# Side-chain swaps in a minibinder against a ClbS/DfsB family protein

The target is a bacterial four-helix bundle protein of the ClbS/DfsB family: MVVPASRSELISGIEKAFSRLCDDLDRVPPESVREAVLEGHVKGTSMSPADLVAYLIGWNEQVLTWHQRRAAGLPDEFPAQGIKWNELGLLAQRYYAEHQDESWASLRLRLADAKRKIMELVEGYSDEELYGSPWYGKWTMGRMISLNTISPYTNARNRIRRWLRDL

The starting design is an 85-residue minibinder: MSLVQKLIAILEDENVSTDEYFEAFEQLFEIFEKYIDIFNAADDTDDLEAVGITEEEYEEMVDVLIKFDGYFYRAMRLWHEKYLN

Binder helices 2 and 3 face a site that spans the target's N-terminus, a largely hydrophobic region (W59, W85, L88, Y136, W139, M144, L147) and an arginine-rich region (R20, R157, R159, R161, R162). All structures and effects on binding reported here come from computation, not experiment. Swapped residues belong to the binder, and their contact partners to the target.

## L65H

L65, on helix 3, rests against T154 and N158. If L65H is introduced, binding is predicted to stay about the same. Histidine retains T154 and a backbone hydrogen bond to N155, which suggests that the lost N158 contact matters little.

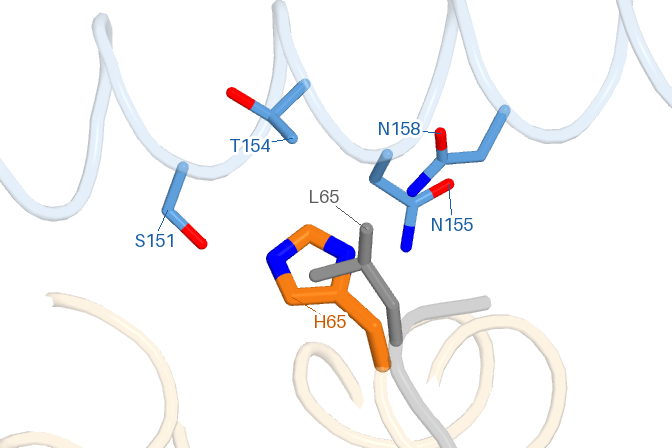
L65H, with the old side chain gray, the new one orange, and target residues S151, T154, N155 and N158 blue. Each close-up shows one of several predicted models, with close polar atoms joined by dashes; the description keeps to bonds found in a majority of the models.

## N40E/V62Q/D69Y

N40 on helix 2 touches R20; on helix 3, V62 meets R162 and D69 grazes Y55 and N155. The predicted binding outlook is neutral. E40 forms salt bridges with R20 and R157, Q62 stays on R162, and Y69 contacts H41, Y55, P152 and N155. Salt bridges lost elsewhere may offset these additions.

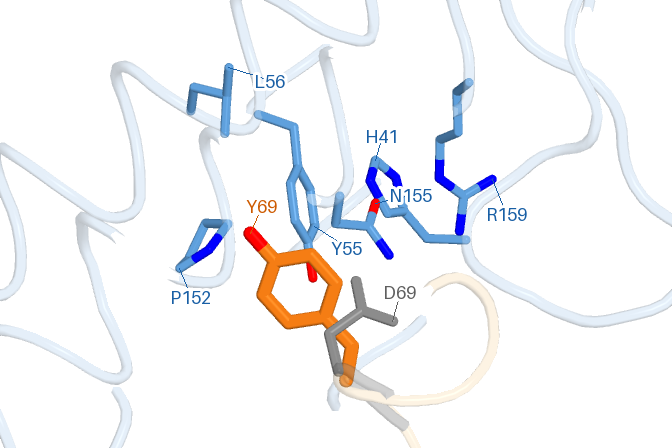
D69Y with target residues H41, Y55, P152 and N155.

## I36E

I36, on helix 2, lies against T154. Taken alone, I36E is expected to bind about as tightly as the current lead. Glutamate pairs with R20 while binder D44 loses that partner, so the salt bridge may simply have moved.

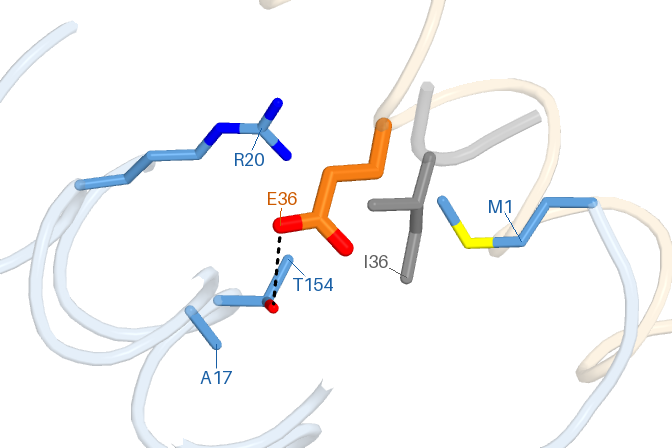
I36E with target residues R20 and T154.

## I66M

I66, on helix 3, contacts R159 and R162, and its backbone hydrogen-bonds to N155. As modelled, this mutant looks neither better nor worse than the current lead. Methionine keeps only R159, though a new hydrogen bond from binder D69 to S151 may compensate.

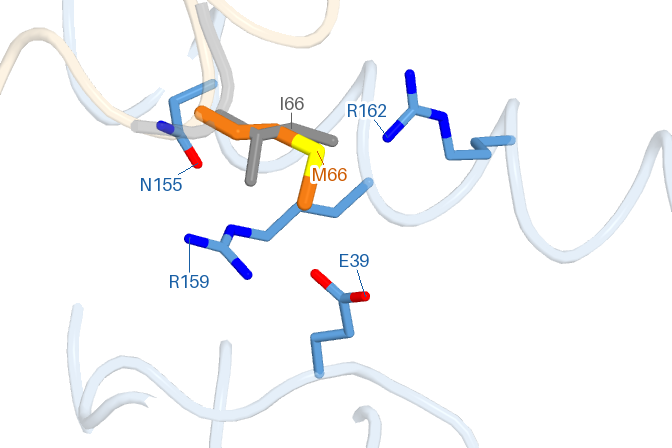
I66M with target residues N155, R159 and R162.

## D37S/D46L/L84F

D37 on helix 2 hydrogen-bonds to the M1 backbone, loop residue D46 has no steady partner, and L84 on helix 3 touches Y136. The prediction flags little change in affinity. Serine preserves the M1 bond, perhaps all that position needs, while neither L46 nor F84 holds a lasting contact.

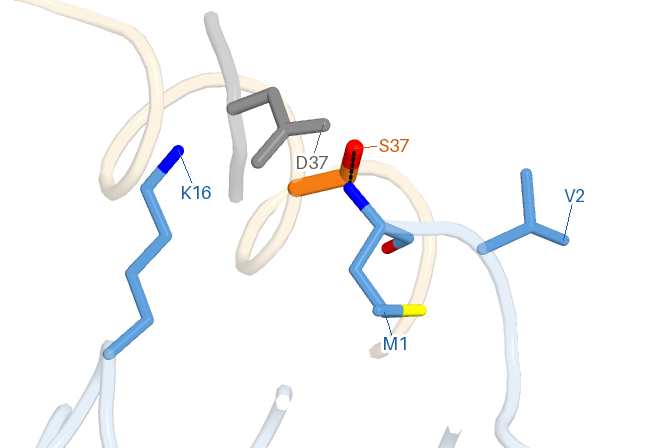
D37S with target residues M1, V2 and K16.

## F29D/E59P/M76G

F29 on helix 2 covers R143 and L147. On helix 3, E59 pairs with R162, and M76 sits among W85, Y136, W139 and M144. According to the model, this mutant likely diminishes binding. No reliable complex emerges, so its contacts are unknown. Proline and glycine may destabilize helix 3, and the swaps also remove hydrophobic bulk. The starting design remains the current lead.

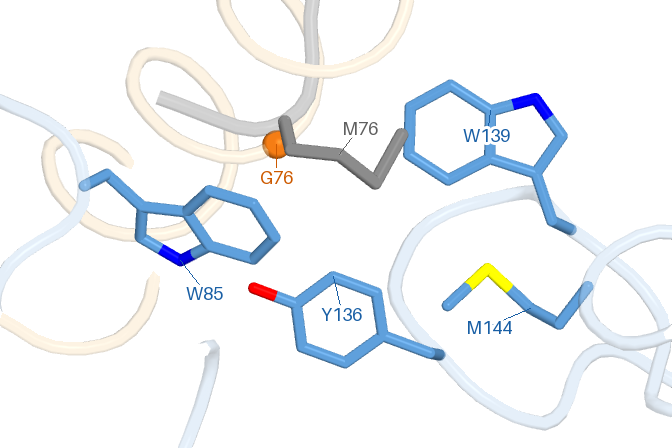
M76G with target residues W85, Y136, W139 and M144.

## E33F/M76L/W79E

E33 on helix 2 touches V3. On helix 3, M76 occupies its aromatic cluster and W79 lies along G137, K138 and W139. If these swaps are introduced, predicted binding improves greatly, and the mutant becomes the current lead.

F33 spreads across M1 through P4 and I150, with a backbone-to-backbone hydrogen bond to M1. L76 keeps methionine's partners, and E79 hydrogen-bonds to the K138 backbone. Covering the nonpolar N-terminus with a ring plausibly helps, although the swaps are not separated here.

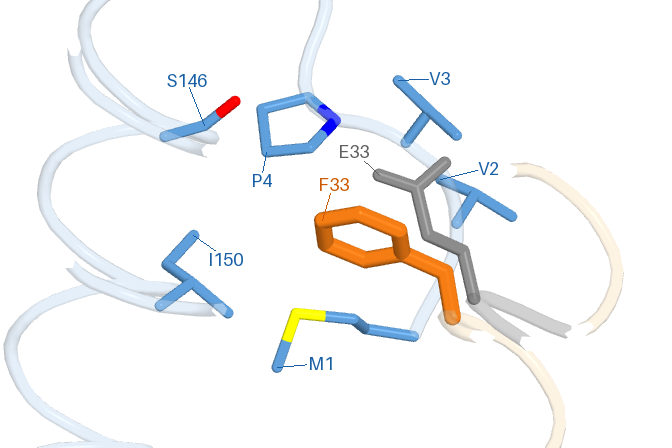
E33F with target residues M1, V2, V3, P4 and I150.

## F33E/N40D/L76F

F33 covers the target's N-terminus, N40 touches R20, and L76 contacts W85, Y136, W139 and M144. The computed binding outlook is strongly negative. E33 retains only V3, D40 adds a salt bridge to K16, and F76 trades Y136 for L147. Lost N-terminal packing is a likely contributor, but the other swaps may share the cost.

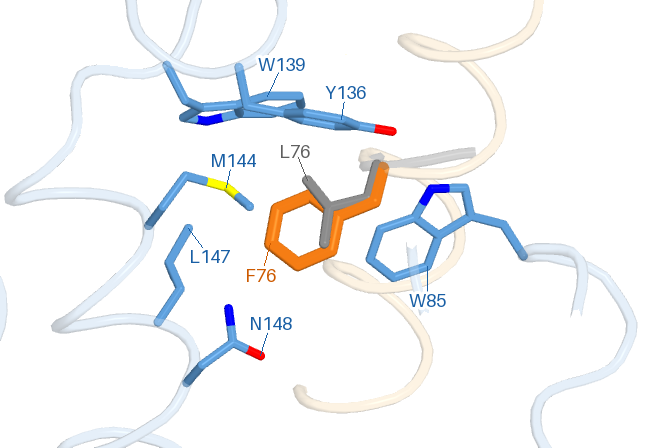
L76F with target residues W85, Y136, W139, M144 and L147.

## D63N

In the current lead, D63 on helix 3 only brushes R162. On its own, D63N may well bind just as tightly, by the prediction. Asparagine hydrogen-bonds to R162, so a negative charge appears unnecessary here.

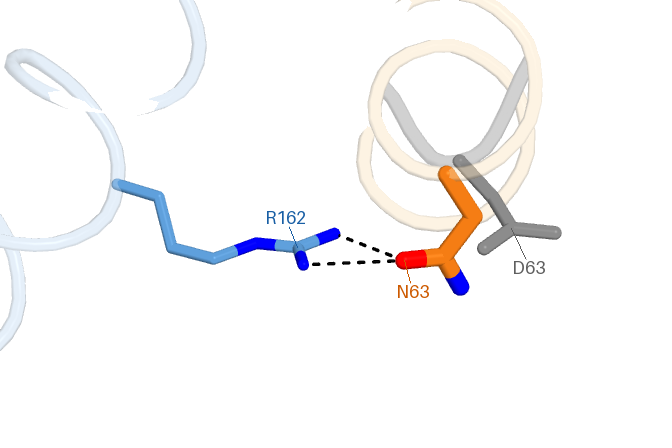
D63N with target residue R162.

## F68N/Y73M/R77M

Along helix 3, F68 meets L147, Y73 meets W59 and L88, and R77 meets W85 and N86. In the model, this mutant looks like a far worse binder than the current lead. It cannot be placed on the target with confidence. Removing aromatic rings from the hydrophobic region may be responsible, though no swap is isolated.

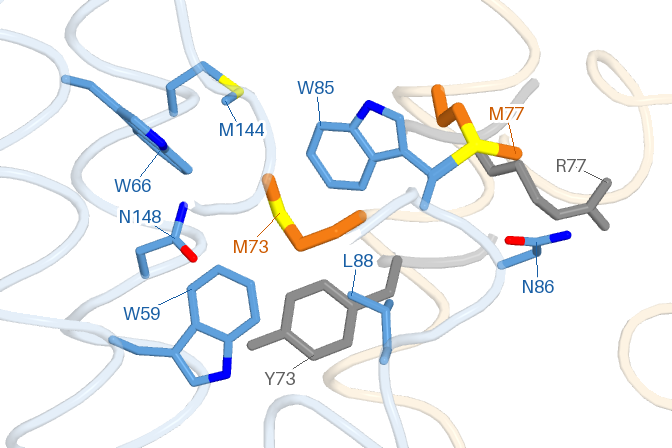
Y73M and R77M with target residues W59, W85, N86 and L88.

## E59M/D69E/Y73W

E59 pairs with R162 and R165, D69 hydrogen-bonds to S151 and N155, and Y73 leans on W59 and L88. The computation flags this set as probably neutral for affinity. M59 gives up the salt bridges, E69 turns to Y55 and pairs with R159, and W73 keeps tyrosine's partners while adding W85. Gains and losses may cancel.

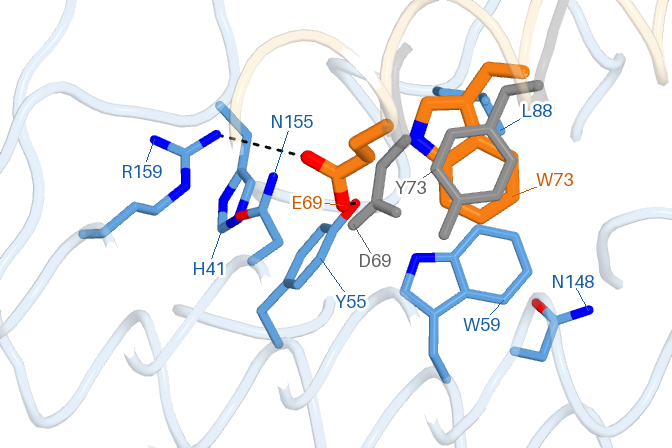
Y73W and D69E with target residues Y55, W59, L88, N155 and R159.

## F39Y/D44N/I66V

On helix 2, F39 contacts N158 and R161, and D44 pairs with R20; I66 rests on R159 and R162. From what the model says, these swaps likely have little effect on binding. Y39 reaches R157 and hydrogen-bonds to N158, N44 disengages, and V66 keeps only its backbone bond to N155. This polar region seems tolerant of change.

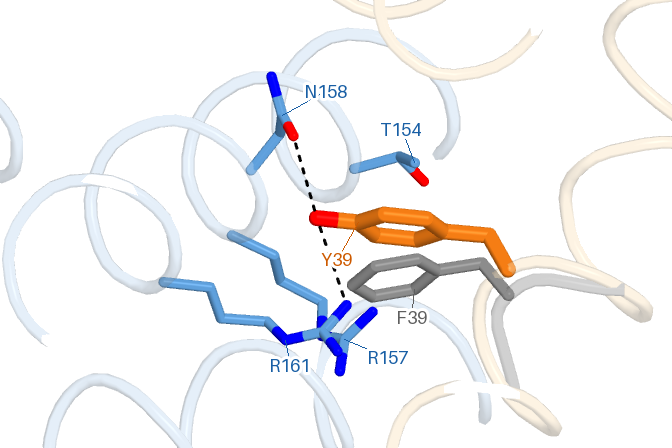
F39Y with target residues T154, R157, N158 and R161.

## F33D/D63N/Y73F

F33 spans M1 through P4 and I150, D63 skims R162, and Y73 contacts W59 and L88. If these swaps are made, binding is predicted to weaken. D33 touches only V2, N63 bonds to R162, and F73 keeps its partners and adds W85. Because D63N alone is neutral and position 73 stays aromatic, F33D is the likeliest cause.

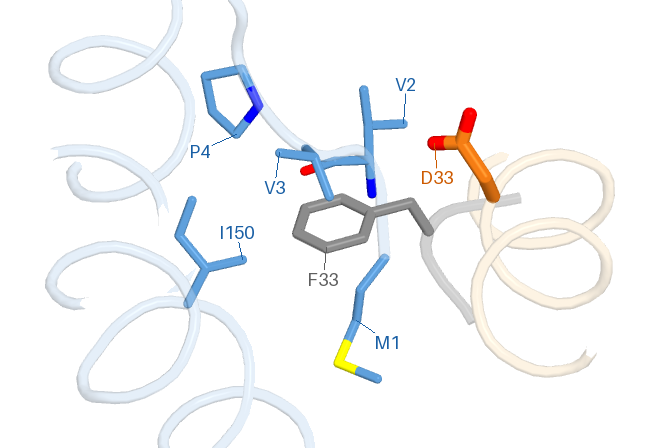
F33D with target residues M1 through P4 and I150.

## F33L/N40H/A75G

F33 lies over the N-terminal patch, N40 against R20, and A75, on helix 3, against W139. The predicted outlook for binding is negative. L33 holds M1 and V3 but misses V2, P4 and I150. H40 contacts K16 and R20, while G75 scarcely reaches W139. Leucine may be too small for the patch, and glycine may also loosen the helix.

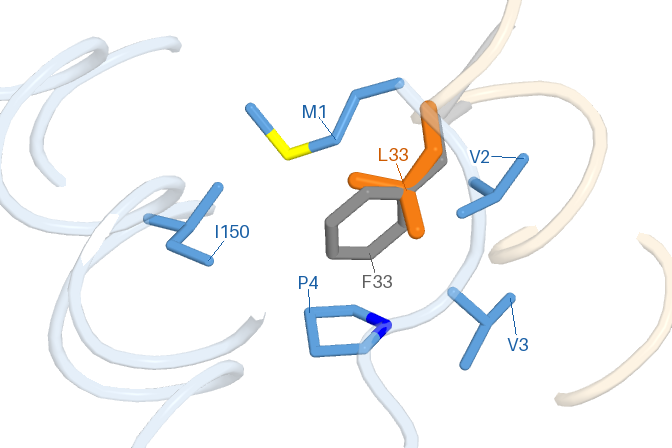
F33L with target residues M1 through P4 and I150.

## F72K

F72, on helix 3, sits against W139, L147 and N148. Taken alone, F72K is predicted to bind far more tightly than the current lead, and replaces it. Lysine keeps the L147 contact and hydrogen-bonds to that residue's backbone. Its long carbon chain probably preserves some packing while its amine satisfies a carbonyl, which phenylalanine cannot do.

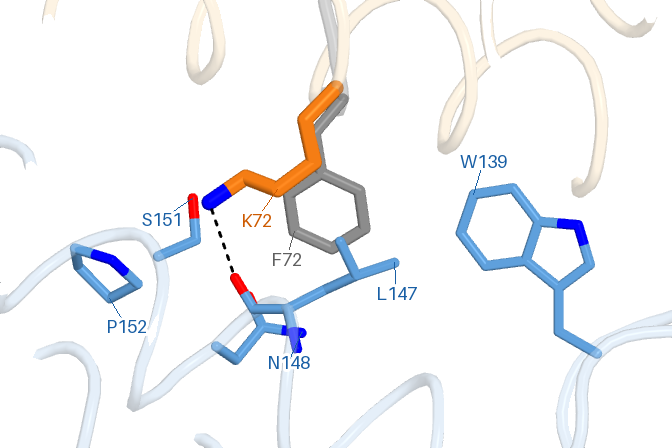
F72K with target residues W139, L147, N148 and S151.

## F29T/F39V/D43V

Along helix 2, F29 contacts V3, R143 and L147, F39 now only grazes N158 and R161, and D43 pairs with R157 and R161. As computed, this mutant looks like a better binder, and it becomes the current lead.

T29 and V39 make only glancing contact, and V43 rests on R161. Binder F25 and F33 both gain L147, perhaps because the smaller T29 leaves room. The contacts do not fully explain the improvement.

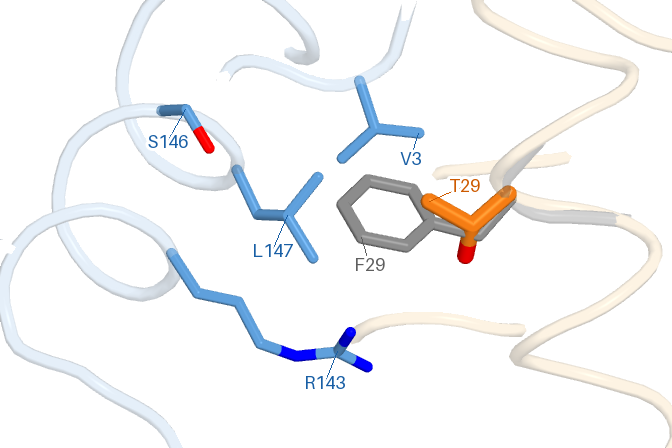
F29T with target residues V3, R143, S146 and L147.

## T29R/V43Q/D69N

T29 lightly touches V3 and L147, V43 meets R161, and D69 contacts N155 and hydrogen-bonds to S151. The prediction flags no real change in affinity, so the current lead stands. Q43 adds hydrogen bonds to R157 and N158, and N69 keeps the S151 bond. R29 contacts V3 but brings its positive charge close to R143, possibly cancelling any benefit.

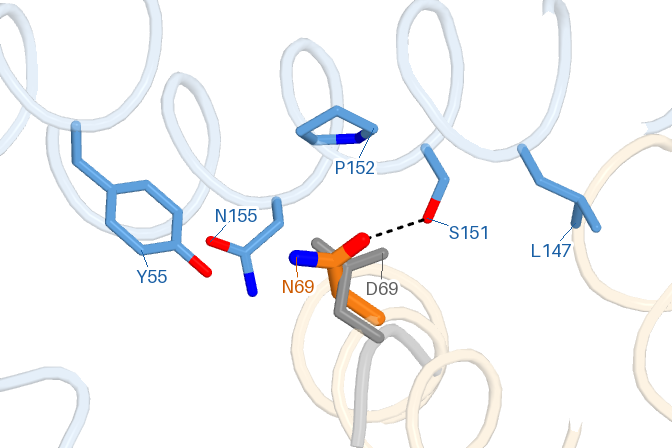
D69N with target residues Y55, S151 and N155.

## The final design and what the target favors

The best design carries E33F/M76L/W79E, F72K and F29T/F39V/D43V, and is predicted to bind far better than the start: MSLVQKLIAILEDENVSTDEYFEAFEQLTEIFFKYIDIVNAAVDTDDLEAVGITEEEYEEMVDVLIKFDGYKYRALRLEHEKYLN

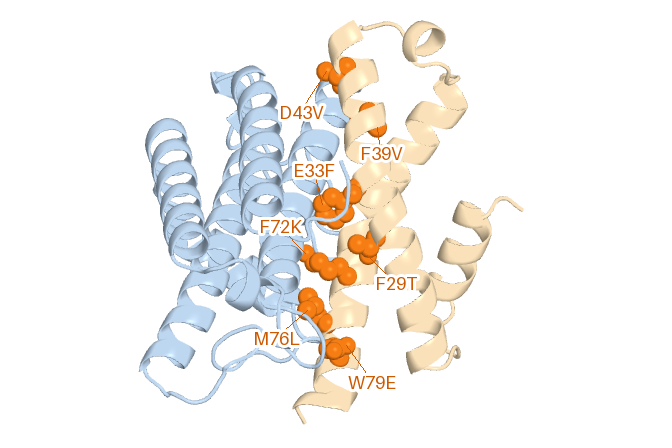
The final complex, with the target pale blue, the binder pale orange, and side chains that differ from the start as orange spheres.

The predictions favor phenylalanine at binder position 33, covering the target's N-terminus and I150; mutants that replace it with glutamate, aspartate or leucine all fare worse, though each carries other swaps. At 72 they favor lysine, which bonds to the L147 backbone and gives the only gain traced to a single swap.

In the hydrophobic region, the favored designs keep aromatic rings at binder positions 68 and 73 and leucine at 76, with E79 bonding to the target's K138 backbone. Compact, uncharged side chains at 29, 39 and 43 are favored as a group. Rearranging salt bridges and hydrogen bonds around the target's arginines generally changes little.

The predictions argue against acidic residues at 33 and, on the evidence of combined swaps, against stripping side chains from the hydrophobic contacts or placing glycine or proline in helix 3.